# Tuning a minibinder against a DUF1349 protein

The target is a DUF1349 domain-containing protein from Daejeonella, and the sequence used here may cover just one domain of it.

Target sequence: MSRLITLLLLIPTLLKAQNPEVYSGSIKAMPPFIVIDKMKEVKILSDSALIVTAGEKTDLHNPASGTAFFNNAPKLLFTPAKDFDFSAKVKPDFEGRYDGGAVLVYSDKDNWAKILFQYTGDKLILGNSVVKNKITDDSYFNIPQNREIYLRVTKVGRVFTFLTSQDGRQWEVVRNFVYHKTDNMMIGFYSQSPVGQDCAVEYSQIKYMGKE

Starting minibinder, 65 residues: MKYRLAKVEIIRKGNTYTVKGEGVKIRVRADKKYLTIESLDTGIRFKIPKSIIDDKKTIYILVEE

Folding the sequences together gives this model.
Amino acid sequence: MSRLITLLLLIPTLLKAQNPEVYSGSIKAMPPFIVIDKMKEVKILSDSALIVTAGEKTDLHNPASGTAFFNNAPKLLFTPAKDFDFSAKVKPDFEGRYDGGAVLVYSDKDNWAKILFQYTGDKLILGNSVVKNKITDDSYFNIPQNREIYLRVTKVGRVFTFLTSQDGRQWEVVRNFVYHKTDNMMIGFYSQSPVGQDCAVEYSQIKYMGKE
Amino acid sequence: MKYRLAKVEIIRKGNTYTVKGEGVKIRVRADKKYLTIESLDTGIRFKIPKSIIDDKKTIYILVEE
Repeated sequence: MSRLITLLLLIPTLLKAQNPEVYSGSIKAMPPFIVIDKMKEVKILSDSALIVTAGEKTDLHNPASGTAFFNNAPKLLFTPAKDFDFSAKVKPDFEGRYDGGAVLVYSDKDNWAKILFQYTGDKLILGNSVVKNKITDDSYFNIPQNREIYLRVTKVGRVFTFLTSQDGRQWEVVRNFVYHKTDNMMIGFYSQSPVGQDCAVEYSQIKYMGKE
Repeated sequence: MKYRLAKVEIIRKGNTYTVKGEGVKIRVRADKKYLTIESLDTGIRFKIPKSIIDDKKTIYILVEE
């Protein structure tokens, strides 16, 4: 019965360099979620709105060159149904270059996909990536220069679709893709501030429908 | 409602998972692909794919005060 105490003494010694933070909770707009990796704050605003604040030097990015792997950005994730439709309004408090917030599909450190609303230092864009076995397929999507945007992911059978909207009613397809790591997949949000001090990202009007 | 973040540590050793909540009472079930962690205070269940758990994983869950 005291084996947990012994494991705790070993765990702090082994994990000091990682310092991952995972938060888990529930709001009525989506299934119960966990939080992982380097988070500054999670604040629940309502049954369909929350803030995930990323601290400095937080990123989720595998450059297509294969020269680096960044995966410490705070992720708020839940396990979805077999098919789903998940959306939110995303409003990052943009200050530093590459500050942003995203809808995320996440299976493990080597397999994930994102649609990221980010500041380039010059303008606001959507960066979207599919990472399969560490290999990245990046695409960029130009948008009106509003500081909030709706992002959406759907899965129907094998087909994932990332979508965006300015008003939450008229949707544009950003990309379709097939994602092969669906057996162990979570979905949700992530926030980042790669070179800034922090980025608080409000995710509001959260909607989730799942179909088994 | 007031809430707090509760740390849950997960240690994998082969096919065995040891799960410890800090300041929260939990029940854990496992199947082939998932761990399901239940907060005994709220009854809320957190379904976590085993694939995101390396040797160790720290997660945080939201609990009510």

The site combines strands and loops. At the outset, the binder's strands 5 and 6 cover a hydrophobic stretch of the target formed by P32, F33, I34 and I36, while binder L5 on strand 1 reaches the target's Y23 and M39. A more polar region includes the target's T79, D183 and N184, where binder K33 forms a salt bridge with D183.

All structures and binding outcomes here are computational estimates, and none has been measured. Each variant carries mutations in the binder and is compared with the template, meaning the best design up to that point.

## 1. K57F and E64P

With K57F and E64P, predicted binding is stronger. On strand 6, F57 lies against the target's I36 as the lysine did, while position 64 makes no lasting contact before or after. The binder shifts, and its L62 picks up the target's F33. An aromatic ring plausibly suits an isoleucine better than a charged lysine does, though the two mutations cannot be credited separately. Both enter the template.

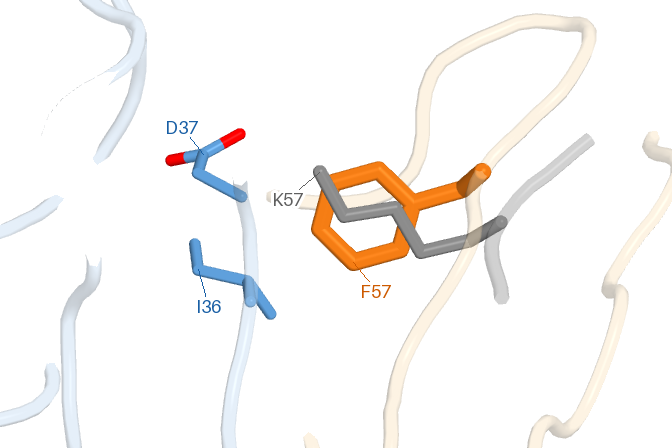
K57F beside the target's I36 and D37, with the old side chain in gray, the new one in orange and target residues in blue. Here and below, any dashes link polar atoms that lie close in one sampled model; some don't hold up in repeat predictions, and the text doesn't count them.

## 2. L5N and P49E

Combining L5N with P49E gives a far poorer predicted binder. In the template, L5 rests on the target's V35 and M39, and P49 on strand 5 meets the target's N184 and M186. The variant has no reliable modelled position on the target. Both mutations put polar groups where nonpolar side chains made contact, so either could be responsible.

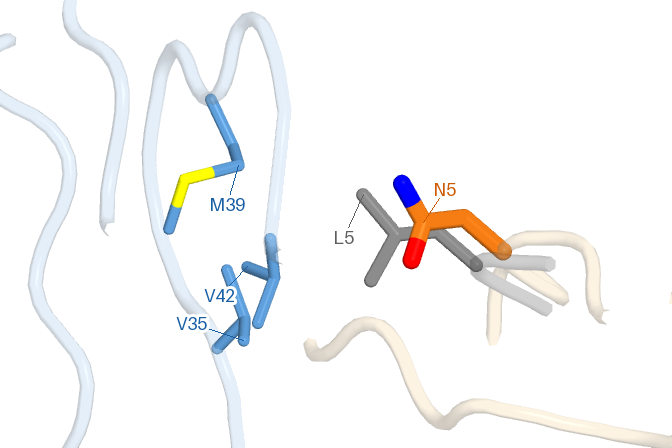
L5N with the target's V35, M39 and V42, the variant overlaid on the template's pose.

## 3. S39N

S39N is expected to enhance affinity. Neither serine nor asparagine at this strand 4 position touches the target consistently, and the only contact change is that binder I44 leaves the target's G25. The contacts do not explain the gain. N39 joins the template.

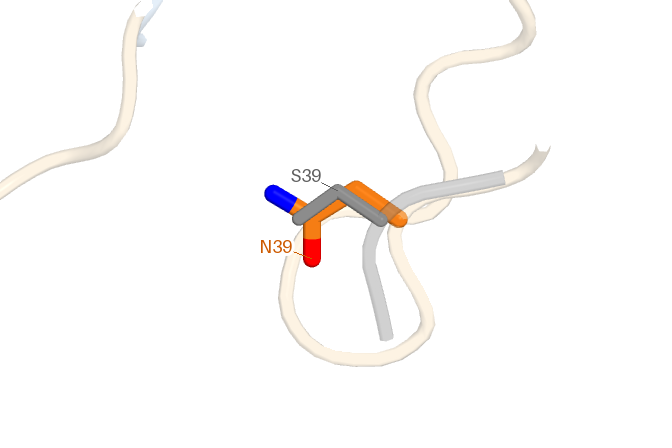
S39N, with no target residue near enough to draw.

## 4. I44E

Predicted binding is much weaker with I44E. The binder's I44, on strand 5, sits against the target's S24 and P32, and with glutamate the complex can no longer be modelled with confidence. A likely reason is that a carboxylate pressed against a proline ring gives up water without finding a compensating positive charge.

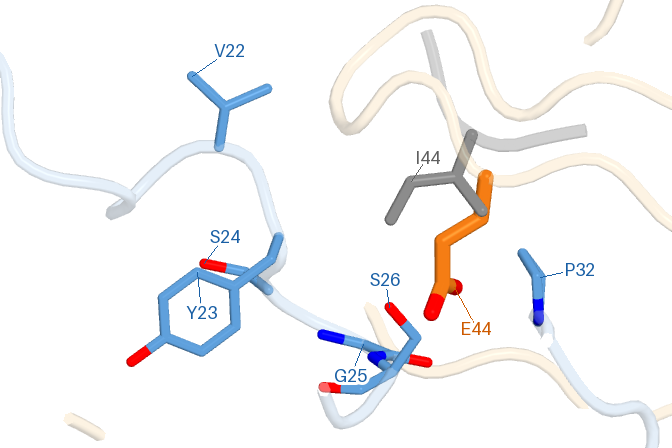
I44E near the target's V22 through S26 and P32, the variant overlaid on the template's pose.

## 5. S51T and I61T

Together, S51T and I61T are expected to reduce affinity sharply. The binder's loop residue S51 hydrogen bonds to the target's N184, while I61 on strand 6 only grazes the target's I34. No convincing pose emerges for the variant. Threonine's extra methyl might crowd position 51, or its hydroxyl might disturb hydrophobic packing around position 61; the pair leaves this open.

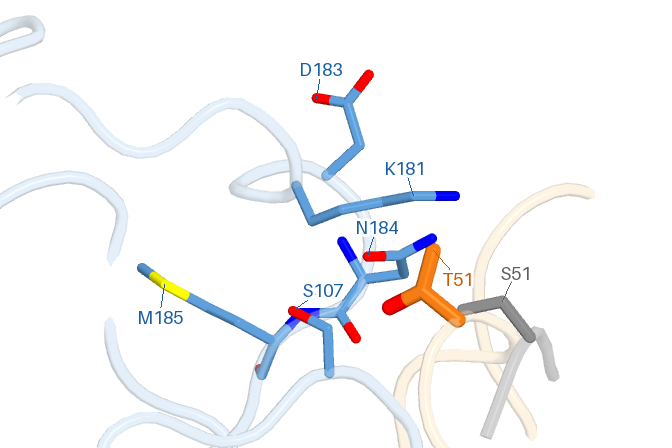
S51T with the target's S107, K181, D183, N184 and M185, the variant overlaid on the template's pose.

## 6. L5A

L5A makes a much poorer predicted binder. Leucine reaches the target's V35 and M39, whereas alanine ends up against the target's I11 as the binder moves. Binder F57 also trades the target's I36 for P20. A lone methyl group seems too small to hold strand 1 on its hydrophobic patch.

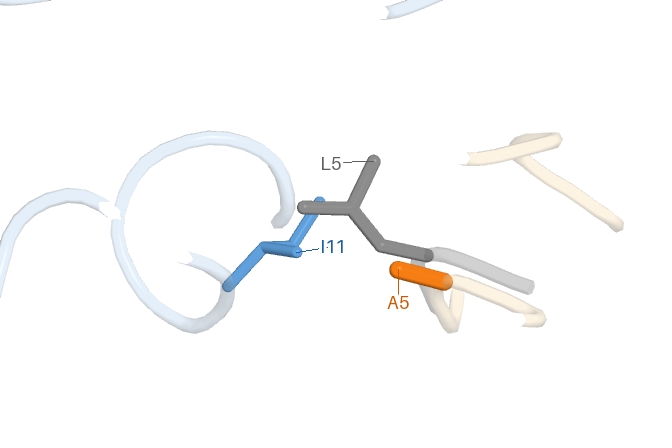
L5A beside the target's I11, the old binder overlaid on the new pose.

## 7. K33A and F46L

Predicted binding is weaker for K33A plus F46L. Alanine gives up the salt bridge to the target's D183 and now just brushes that residue. On strand 5, L46 still meets the target's P32, F33 and I34, but the pose changes and binder Y3 loses the target's G25 and I44. The missing charge pair, the smaller side chain at 46, or both may account for the drop.

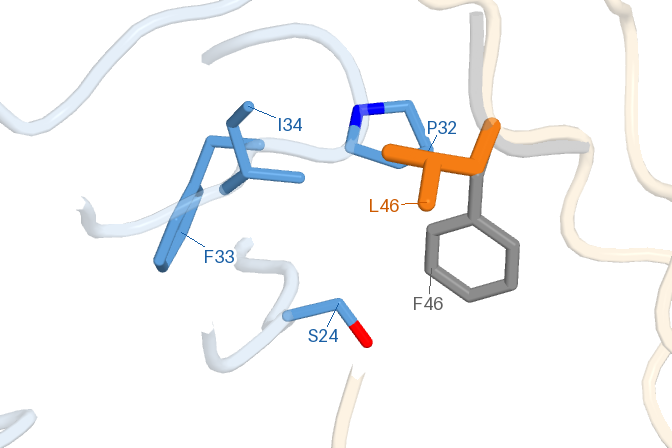
F46L with the target's S24, P32, F33 and I34, the old binder overlaid on the new pose.

## 8. K47R and F57L

The pairing of K47R and F57L is expected to reduce affinity greatly. Arginine on strand 5 keeps the backbone hydrogen bond to the target's T79 but loses lysine's snug fit against that residue. L57 still touches the target's I36. Elsewhere, binder L5 and L62 lose the target's V35 and V42, respectively. These are modest changes for so large a drop, and they do not single out either mutation.

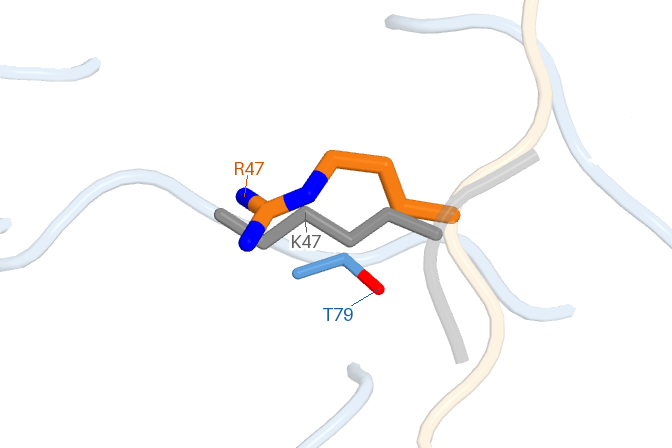
K47R next to the target's T79.

## 9. I59V

With I59V, predicted binding is weaker. Valine on strand 6 touches the same target residues as isoleucine, I34 and I36, while binder L5 loses the target's M39. Being one carbon shorter, valine probably fills the space against those isoleucines less completely. Keeping the same partners does not guarantee the same fit.

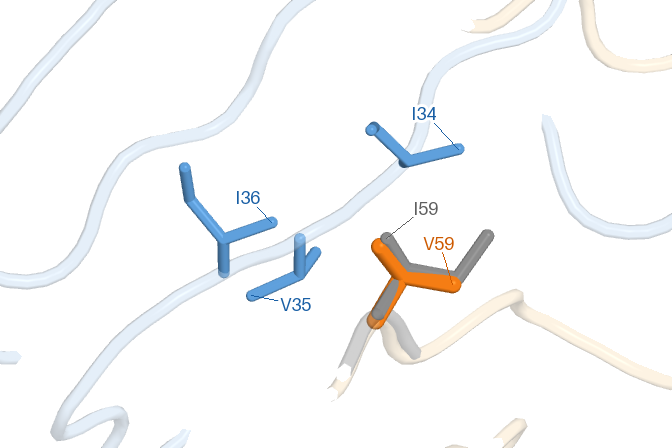
I59V against the target's I34, V35 and I36.

## 10. F57L and Y60W

F57L with Y60W leaves predicted binding about the same. L57 only skims the target's I36. On strand 6, W60 keeps tyrosine's contact and backbone-to-backbone hydrogen bond with the target's V35, and its larger ring also reaches the target's M39. The pose shifts, with binder L5 moving from the target's V35 to V42.

Tryptophan may be offsetting a loss at 57, or leucine may simply be tolerated there, which would point to K47R in variant 8. The template keeps F57 and Y60.

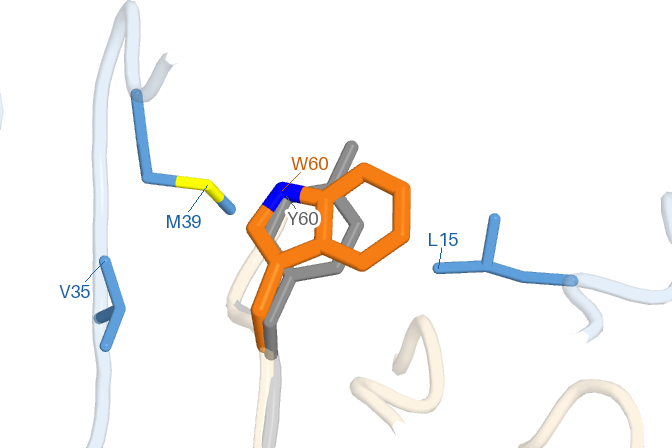
Y60W with the target's L15, V35 and M39, the old binder overlaid on the new pose.

## 11. M1F and Y3D

M1F and Y3D yield a far poorer predicted binder. Position 1 has no persistent target contact with either side chain. Y3, on strand 1, lies across the target's S24, G25 and I44, and aspartate holds none of them. The binder moves, and its L5 comes off the target's V35 and M39. A short acidic side chain may be unable to anchor this strand, although M1F could also contribute.

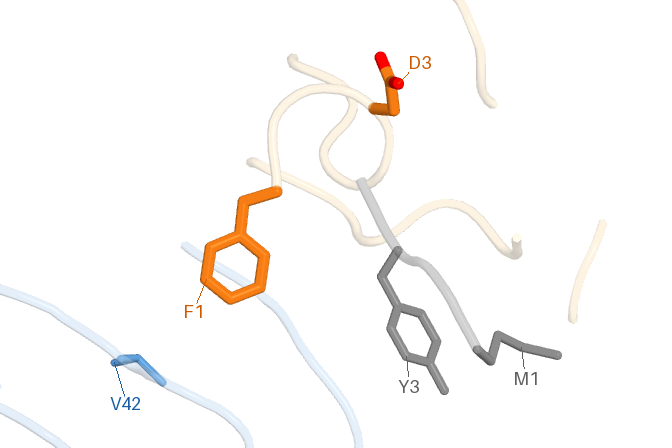
Y3D and M1F with the target's V42, the old binder overlaid on the new pose.

## 12. L5V

L5V is expected to reduce affinity substantially. Where leucine meets the target's V35 and M39, valine finds no regular partner, and in the altered pose binder Y3 loses the target's G25. Alongside L5A, this suggests that hydrophobicity alone is insufficient at position 5: the side chain also needs leucine's reach.

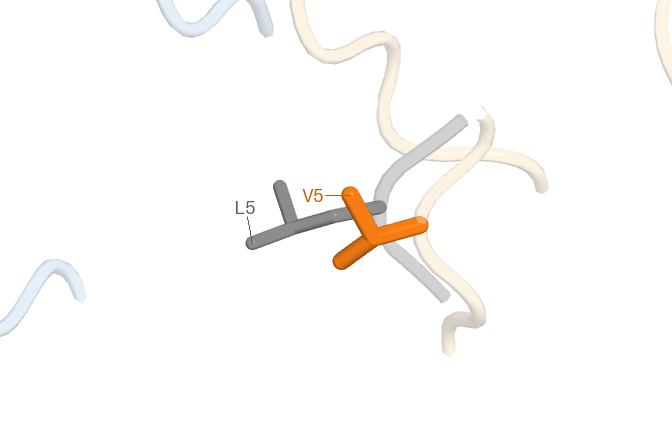
L5V, the old binder overlaid on the new pose, with no target residue near enough to draw.

## 13. I59R

Predicted binding falls steeply with I59R. Isoleucine nestles against the target's I34 and I36, but with arginine the binder cannot be placed reliably. A long, charged side chain is probably a poor match for that nonpolar surface. Since valine also loses ground, both size and chemistry appear to matter here.

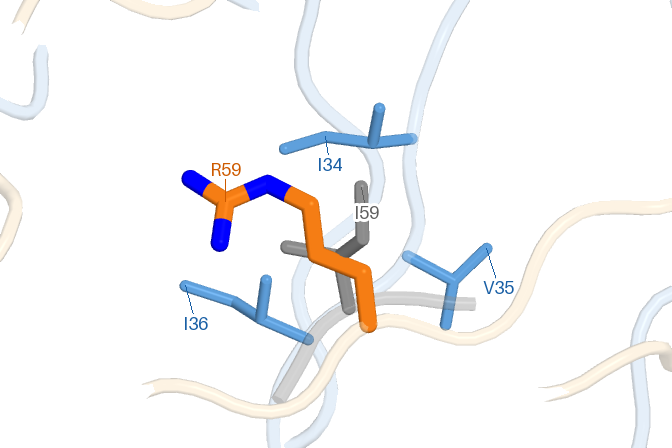
I59R at the target's I34, V35 and I36, the variant overlaid on the template's pose.

## 14. Y3S and K33L

Y3S combined with K33L is a much poorer predicted binder. Serine loses tyrosine's contacts with the target's S24, G25 and I44. Leucine touches the target's D183 but cannot form a salt bridge. The pose changes, and binder L5 slides from the target's V35 and M39 to Y23. The resemblance to variant 11 hints that short side chains at position 3 loosen strand 1, though the lost charge may matter too.

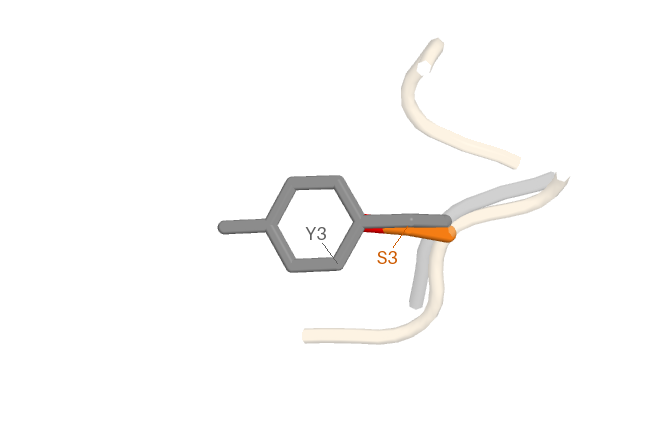
Y3S, the old binder overlaid on the new pose, with no target residue near enough to draw.

## 15. M1Q

With M1Q, predicted binding is far weaker. Neither methionine nor glutamine at the binder's N-terminus holds a target contact, yet the pose moves: binder Y3 loses the target's G25 and I44, and binder L5 loses the target's V35. Direct contacts at position 1 offer no explanation. This sensitivity is another reason not to blame variant 11 on Y3D alone.

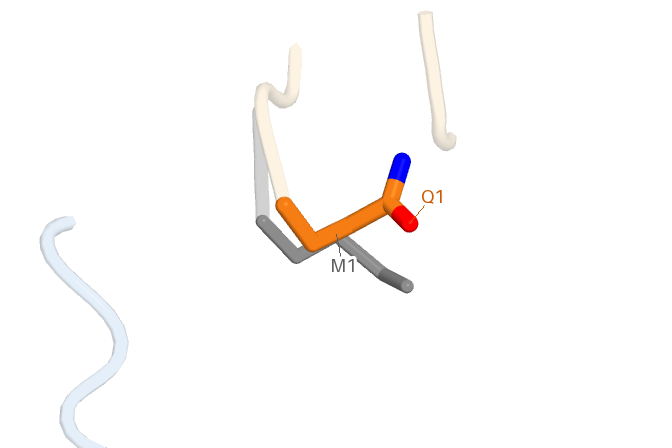
M1Q, the old binder overlaid on the new pose, with no target residue near enough to draw.

## 16. Y3R and F46Y

Y3R together with F46Y is expected to enhance affinity. Arginine gives up the target's S24 and G25, stays against the target's I44 and adds a hydrogen bond to the backbone of the target's S26. Y46 keeps phenylalanine's partners, the target's P32, F33 and I34. Binder L5 exchanges the target's V35 for V42, and binder Y60 gains the target's M39.

Unlike aspartate or serine, arginine has a long aliphatic stem ending in hydrogen bond donors, which may let it serve both nonpolar and polar partners. Neither mutation is tested alone, so the credit is shared, and both enter the template.

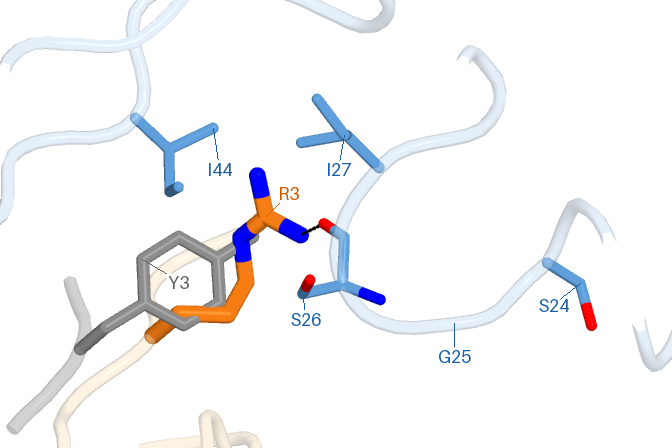
Y3R with the target's S24, G25, S26, I27 and I44.

## 17. P49M and I59Y

Predicted binding is much weaker with P49M and I59Y. In the template, P49 fits against the target's N184, M185 and M186, and I59 against the target's I34 and I36. The variant yields no trustworthy pose. Tyrosine may be too bulky for a position that seems tuned to isoleucine, while methionine removes proline's backbone constraint. Either could upset the fit.

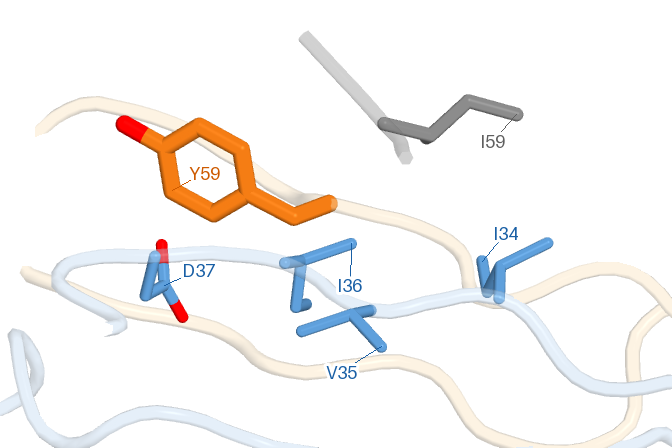
I59Y by the target's I34, V35, I36 and D37, the variant overlaid on the template's pose.

## What this target wants from a binder

The best design is variant 16, which carries Y3R, S39N, F46Y, K57F and E64P. Its predicted binding is far stronger than that of the starting design, and its interface is modelled with confidence.

Final sequence: MKRRLAKVEIIRKGNTYTVKGEGVKIRVRADKKYLTIENLDTGIRYKIPKSIIDDKFTIYILVPE

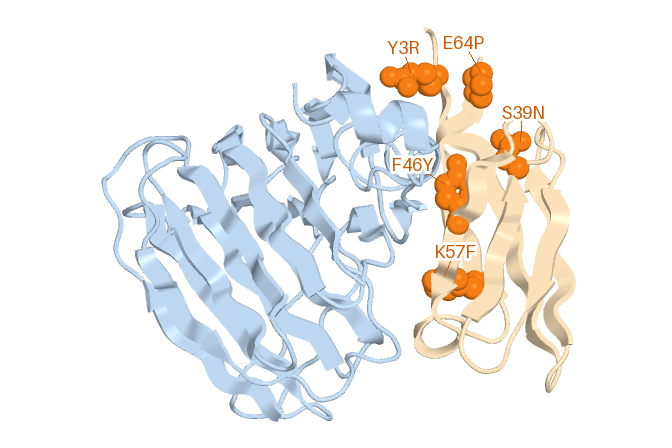
The whole final complex, with the target in pale blue, the binder in pale orange and side chains that differ from the start as orange spheres.

The predictions favor a well-fitted hydrophobic center. The clearest evidence is for binder L5 against the target's M39 and V42, binder I59 against the target's I34 and I36, and binder I44 against the target's P32. Aromatic rings at binder positions 46 and 57 extend this surface over the target's P32 to I34 and I36, respectively, though they are only tested in pairs with other mutations.

Around that center, the modelled interface favors well-placed polar groups. Binder R3 reaches the backbone of the target's S26, and binder K33 pairs with the target's D183. Binder K47 and Y60 make backbone hydrogen bonds to the target's T79 and V35, while binder P49 rests on the target's N184 to M186 and binder S51 bonds to the backbone of the target's S107.

The predictions argue against shortening binder L5 or I59 and against putting charge at 44 or 59. More tentatively, they disfavor short side chains at 3, removing the charge at 33 and replacing P49. They also favor keeping the binder's M1 and N39, a reminder that residues away from the target can still change the computed outcome.